# Design review: a minibinder for ribosomal protein bL9

The target is the bacterial large ribosomal subunit protein bL9.

Target sequence: MRVILTEEVPKLGAAGDVVSVKAGYGRNYLLPTGKAMLATESRVRQVEHQRRVIEEKERKRVGGLQELAKSVAGVDLTFEALAGDEGKLFGSVTNVDIAGRLAEQGFDVERRKVLLREPIKRVGEHEVTIRLHRDVQFPVQVVVVAADAPEPEPVDDFVDPDDLPSTEEDDA

Starting binder sequence: SDEARDEAAYAGLSAQEIMFLRFLRSFQRRLIRKYGEMEEEDRRELKAFFNELIEEEAERYRRARRQ

In silico complex, binder last:
Amino acid sequence: MRVILTEEVPKLGAAGDVVSVKAGYGRNYLLPTGKAMLATESRVRQVEHQRRVIEEKERKRVGGLQELAKSVAGVDLTFEALAGDEGKLFGSVTNVDIAGRLAEQGFDVERRKVLLREPIKRVGEHEVTIRLHRDVQFPVQVVVVAADAPEPEPVDDFVDPDDLPSTEEDDA
Amino acid sequence: SDEARDEAAYAGLSAQEIMFLRFLRSFQRRLIRKYGEMEEEDRRELKAFFNELIEEEAERYRRARRQ
Repeated sequence: MRVILTEEVPKLGAAGDVVSVKAGYGRNYLLPTGKAMLATESRVRQVEHQRRVIEEKERKRVGGLQELAKSVAGVDLTFEALAGDEGKLFGSVTNVDIAGRLAEQGFDVERRKVLLREPIKRVGEHEVTIRLHRDVQFPVQVVVVAADAPEPEPVDDFVDPDDLPSTEEDDA
Repeated sequence: SDEARDEAAYAGLSAQEIMFLRFLRSFQRRLIRKYGEMEEEDRRELKAFFNELIEEEAERYRRARRQ
């Protein structure tokens, strides 16, 4: 017979577990002492059915997300950005920028699904993880290429000369 | 809230009857926790199913007591 445990029963399970027991043990001990309830009650069967419905819906959703992941992995994630010395970007490429590029390609991927610990601040190839679901995550390659920088404009803001090409103050 | 709804459903019930209604709510909460990334429509339908089931069981218990 199947029963729902209302409390922890040693060697059998924890409270809320559905377990199969010998009929005599169930009828003469677990049920009379209030340590369990019958699992064959029509309502317990209804809740177990509802569990199976949710499980199947989730399985199908995960399957669809896996197919989406294959399509997203094929998207061209090449960004052109202004860069200075040694490929350091003047700005950055963020998870917002990556999500925006995906949206332009017709993929509705929320920025929080794009796992980027820090904004990308250098040209080159970067591996970024997209997590569509706890069970669906995959790397994509983000390529940042330098756009031709315009001629350096005179800048009266103080900047570290090593970080930027403009050095008006230093006669350098 | 689900808690307020459940407390109203407990009115006039025995401790064993209340324990079964609490099991039903706990089962729903375990499903939501296990499939925490389920679609909002599915979450809403699941809650509605258990809300209705708890009310139906509570009324069935009260009706049986009147006989």

All structures and binding outcomes described here are computed predictions, and none comes from an assay.

## Helix 2 and the adjoining loop

The model suggests that the binder change F27->L leaves affinity lower than in the starting design, which serves as the baseline. F27, on helix 2, rests against the target's V47 and R51. With leucine there, the binder cannot be placed reliably, so no new contacts are available to explain the loss.

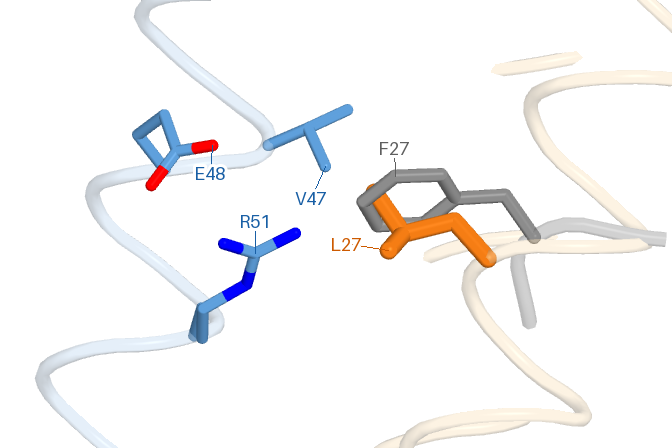
F27->L near target V47, E48 and R51, with the old side chain in gray, the new one in orange and target residues in blue. Only one of the repeated predictions is pictured each time, with dashes for its possible hydrogen bonds; the description keeps to bonds found in a majority of the models.

What F27->L and M38->Q together produce is much weaker predicted binding. M38, in the binder's loop, only grazes target I54, E58 and R61, and the variant has no dependable bound structure. The drop exceeds that of F27->L alone, which suggests that the polar glutamine adds a cost, at least in this pairing.

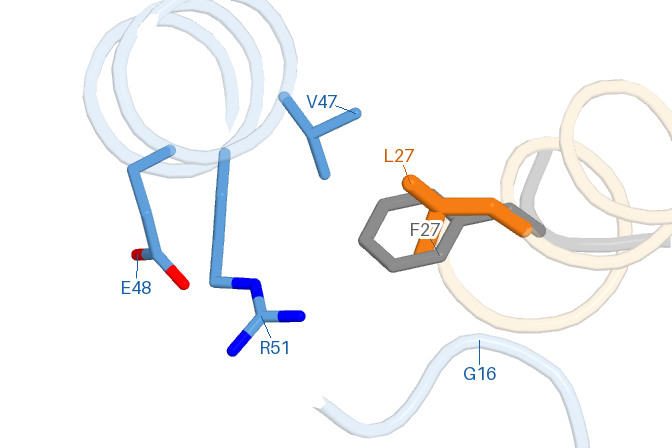
The F27->L change of this pair, with target G16, V47, E48 and R51.

From what the model says, L31->Y on helix 2 likely has no effect on binding. Tyrosine keeps leucine's contact with target R51 and reaches I54, but binder F27 loses target R51 and binder L46 loses target Q50. The gain and losses may cancel, and L31 stays.

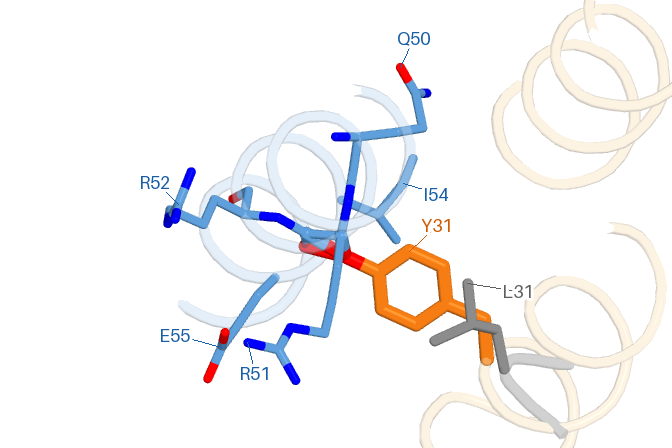
L31->Y among target Q50, R51, I54 and E55.

As far as predicted binding goes, R33->W on helix 2 is neutral. Arginine only brushes target R134, while tryptophan hydrogen-bonds to it through the binder's backbone. Such a bond makes no direct use of the large ring, and the change is not kept.

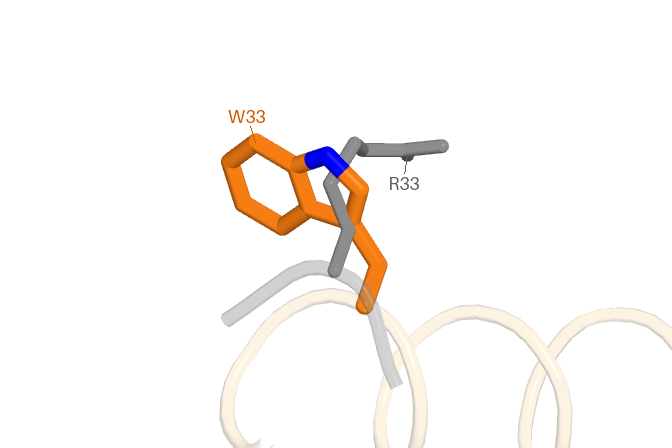
R33->W, with no target residue near enough to be drawn.

The model suggests that L31->F with Y35->E leaves affinity far below the baseline. Binder L31 touches target R51, while the loop's Y35 lies against target I54, E55 and E58 and hydrogen-bonds to E55. The variant yields no trustworthy complex. Replacing a ring with a negative charge beside two target glutamates is a plausible cause, though neither change is tested alone.

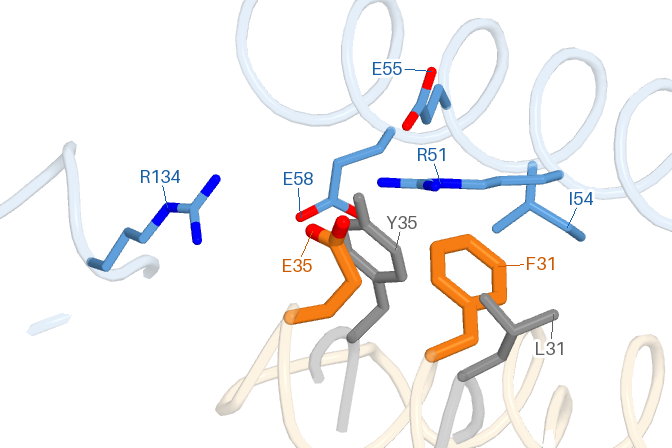
Y35->E and L31->F beside target R51, I54, E55 and E58.

The loop change E39->Y produces weaker binding in the model. Glutamate lies against target R61, whereas the tyrosine variant cannot be positioned with confidence. The rigid ring may fit poorly beside that arginine.

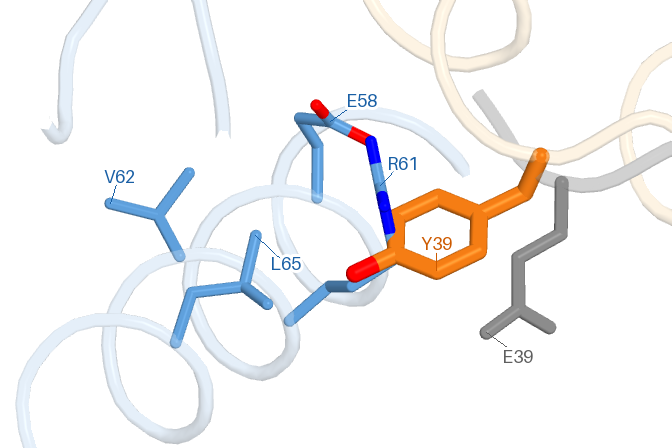
E39->Y, laid onto the baseline's pose, near target E58, R61, V62 and L65.

According to the model, F20->N likely diminishes binding. F20, early in helix 2, presses against target M37 and R43, and with asparagine no reliable binding arrangement emerges. A small polar amide is probably a poor substitute for a ring that can cover methionine and the hydrocarbon stem of arginine.

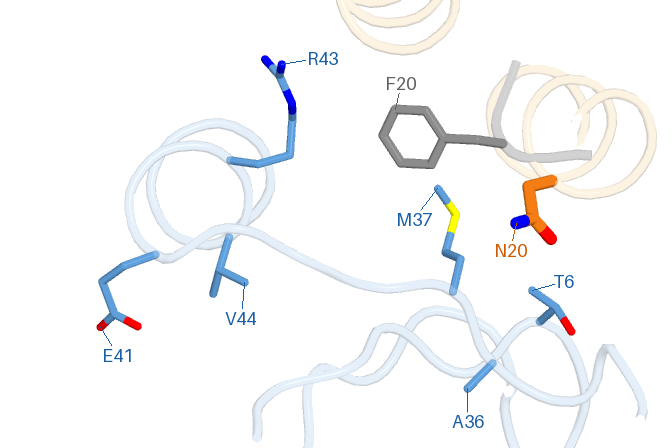
F20->N near target T6, M37, R43 and V44.

For predicted binding, F27->L combined with E37->D is detrimental. The loop's E37 touches target H133 and R134, and hydrogen-bonds to the backbone of R134 and, through its own backbone, to target R61. The variant's placement is uncertain. Shorter aspartate might lack the reach, but F27->L alone also does worse, so E37->D cannot be blamed.

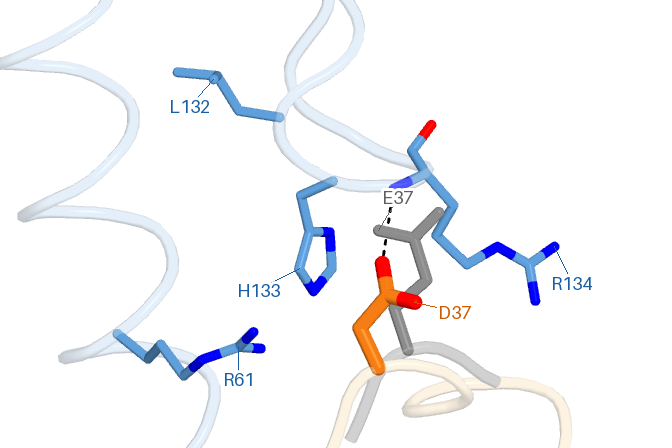
E37->D beside target R61, L132, H133 and R134.

The model suggests that F27->E raises affinity, and this variant becomes the baseline. Glutamate keeps the contact with target V47 but gives up the ring's packing against R51, while binder E57 gains a hydrogen bond to target T40. A negative charge near target R51 may be what glutamate offers over leucine, although no salt bridge appears in this structure.

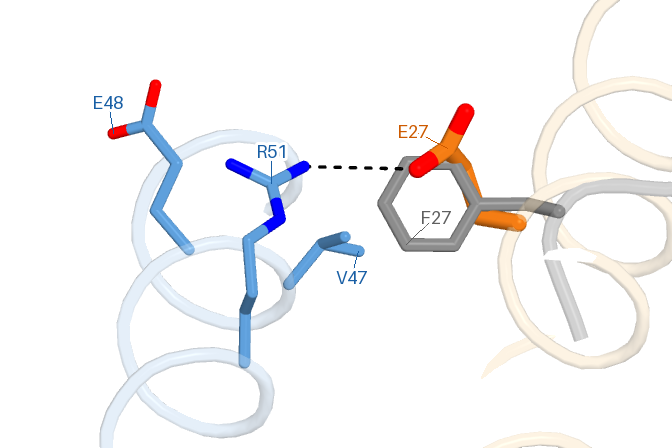
F27->E beside target V47, E48 and R51.

## Around the target's R43 and R61

What R60->Q on helix 3 produces is essentially unaltered predicted binding. Arginine skims target T40, and glutamine skims target R43. Neither engages closely, which may explain the indifference, and the baseline stands.

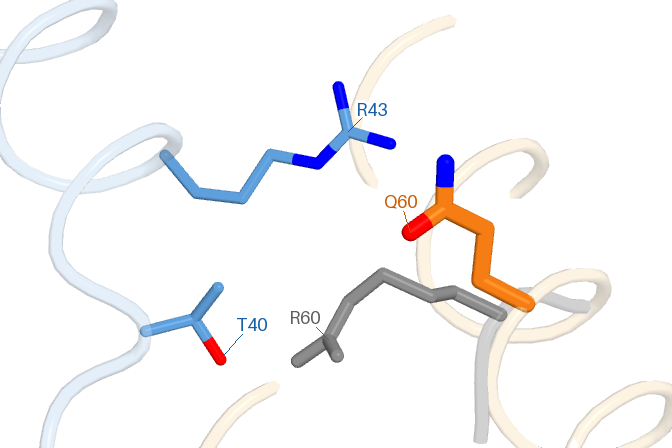
R60->Q near target T40 and R43.

From what the model says, F20->N on the baseline carrying E27 likely diminishes binding sharply. Here the ring sits against target I4 and R43, and asparagine again leaves the complex without a dependable structure. Seeing a loss on both backgrounds supports a need for nonpolar packing at this position.

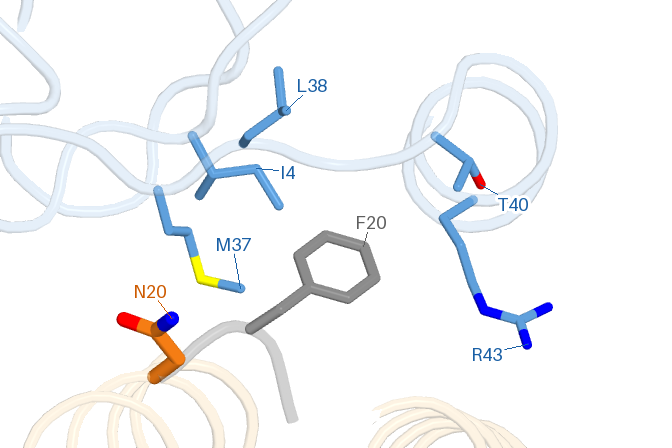
F20->N among target I4, M37, T40 and R43.

As far as modelled binding goes, E39->L with R60->E is beneficial, and both changes enter the baseline. Leucine stays against target R61 but gives up glutamate's salt bridge, while position 60 trades a glancing contact with target T40 for one with R43. Binder F20, E37 and M38 gain packing against target V44, R134 and E58, respectively. Leucine may suit the stem of R61, and an acid may suit the surroundings of R43, but their contributions cannot be separated.

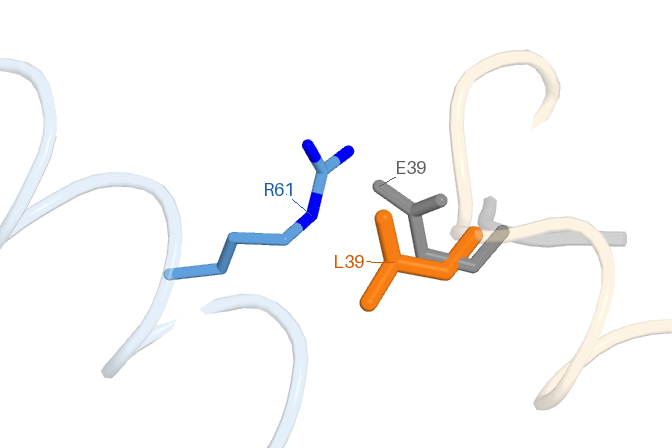
E39->L beside target R61.

## Helix 2 against the target's I4, V47 and R51

The model suggests that F20->Y with E27->M leaves affinity far lower than before. F20 nestles among target I4, A39, T40, R43 and V44, whereas tyrosine touches only M37 and R43. Methionine keeps the contact with target V47 but carries no charge. Binder Y61 gains a hydrogen bond to target R43, yet binder E56 loses its salt bridge there, and binder L53 parts from target R43 and Q46. The added hydroxyl may disturb a snug site, though either change could be responsible.

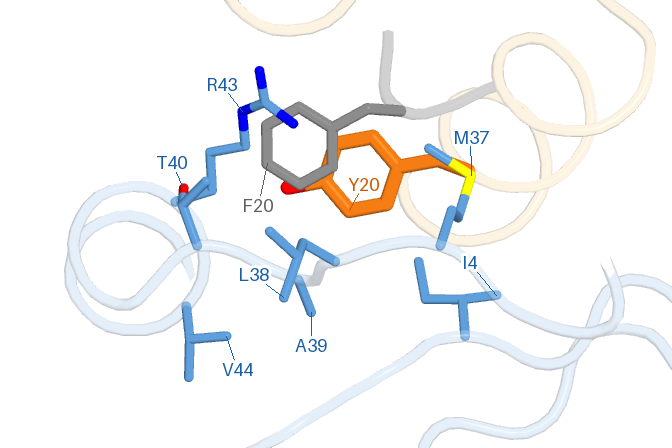
F20->Y among target I4, M37, A39, T40, R43 and V44.

E27->S produces about the same predicted binding as the baseline and is not adopted. Serine scarcely reaches target V47, against which glutamate rests. Binder E60 gains a salt bridge with target R43, while binder E37 loses packing against target R134. Neither bulk nor charge seems essential at position 27, so polarity may matter more.

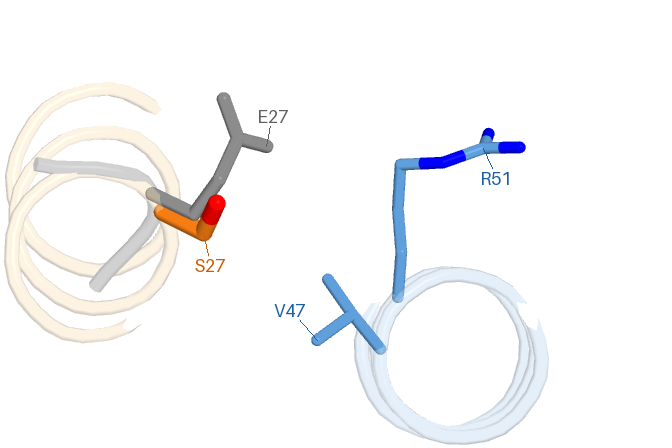
E27->S near target V47 and R51.

By the model's account, L31->W likely diminishes binding. Leucine touches only target R51, while tryptophan spreads across V47, Q50 and R51. Binder F49 also gains target V47, but binder E27 loses it and binder L46 loses target Q50. Since tyrosine is tolerated here on the starting design, the larger ring may be crowding its neighbors.

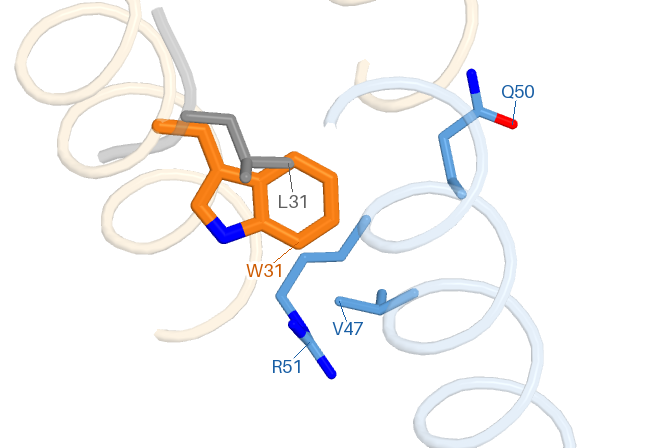
L31->W beside target V47, Q50 and R51.

Where predicted binding is concerned, F23->W is beneficial, and it joins the baseline. Phenylalanine contacts target I4 and V18. Tryptophan keeps both, extends to G16, M37, V44 and V47, and hydrogen-bonds to the backbone of G16. Binder E60 also gains a salt bridge with target R43. The indole probably fills this largely nonpolar patch better, while its NH offers a donor that phenylalanine lacks.

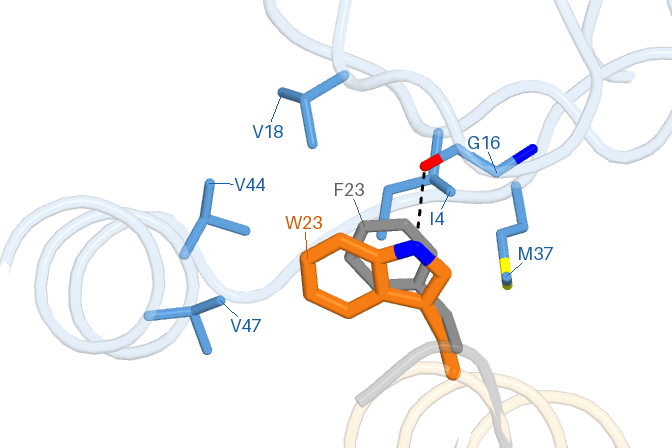
F23->W among target I4, G16, V18, M37, V44 and V47.

## Helix 3 and the edges of the interface

The model suggests that L53->A on helix 3 leaves affinity about where it was. Leucine touches target R43 and Q46, and alanine retains only R43. Binder L24 gains contact with target R43 as binder E57 loses its packing there and E60 its salt bridge. At target I54, binder M38 and D42 replace L46. This redistribution may compensate for the smaller side chain, and L53 stays.

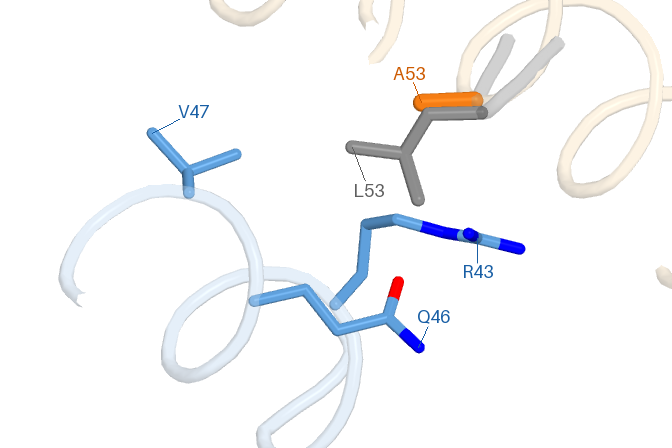
L53->A near target R43, Q46 and V47.

What F50->W on helix 3 produces is unaltered binding in the model. Both rings lie against target V47, and tryptophan adds target Q50 just as binder L46 loses it. This looks like an exchange with no net benefit, and F50 is retained.

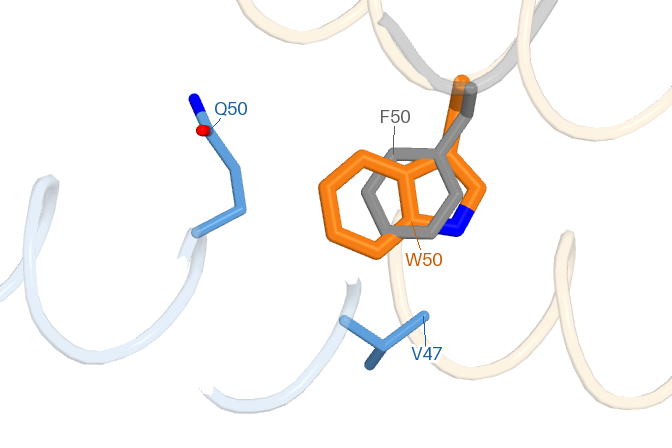
F50->W beside target V47 and Q50.

From what the model says, R33->E with E45->D likely has no effect on binding. Position 33 still only grazes target R134. On helix 3, aspartate loses glutamate's salt bridge with target K57 and finds no lasting partner. Binder R30 gains a hydrogen bond to the backbone of target G16, while binder E27 loses a salt bridge with target R51 and binder L46 loses target I54. The contacts do not readily explain the even result, and neither change is kept.

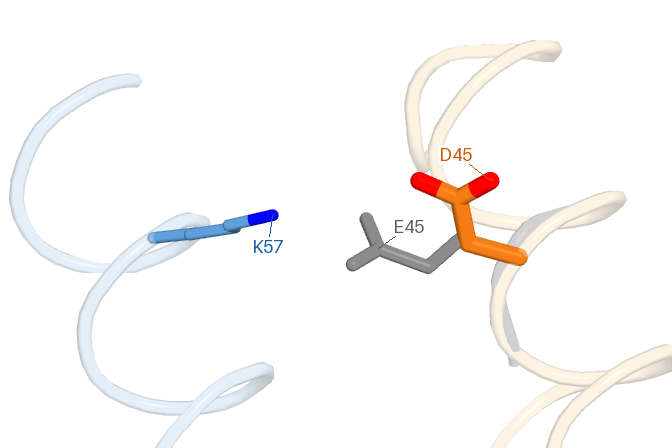
E45->D near target K57.

## The interface as a whole

The best design carries F23->W, F27->E, E39->L and R60->E, and is predicted to bind far better than the start.

Final binder sequence: SDEARDEAAYAGLSAQEIMFLRWLRSEQRRLIRKYGEMLEEDRRELKAFFNELIEEEAEEYRRARRQ

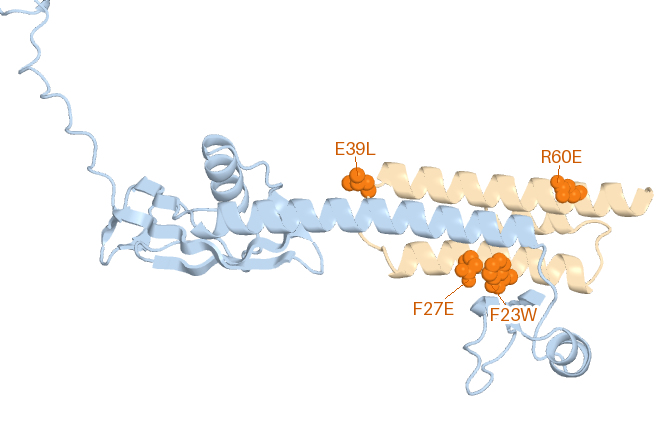
The final complex, with the target in pale blue, the binder in pale orange and the side chains that differ from the start as orange spheres.

The predictions favor an aromatic pair on binder helix 2, covering the target's nonpolar surface around I4, V18, M37 and V44. Phenylalanine suits position 20, and tryptophan suits position 23, where it also bonds to the backbone of target G16. Position 27, near target V47 and R51, does best with a polar residue, either glutamate or serine. Leucine is sufficient at 31.

In the binder's loop, the favored arrangement places Y35 against target I54, E55 and E58, E37 against target R131, H133 and R134, and L39 against target R61. Support for these choices comes from contacts and combined changes, so it is less direct.

On helix 3, binder L46, F49 and F50 supply nonpolar packing along the target's helix. Acids face the target's basic residues: binder D42 and E45 pair with target K57, and binder E56, E57 and E60 with target R43. Not every salt bridge appears necessary, and positions 33, 45, 50 and 53 tolerate the substitutions tried.

The predictions argue against asparagine at 20, leucine at 27, tryptophan at 31 and tyrosine at 39. They strongly disfavor the pairs F27->L with M38->Q, L31->F with Y35->E, and F20->Y with E27->M. Extra bulk is favored only where it adds contacts without costing neighboring residues theirs.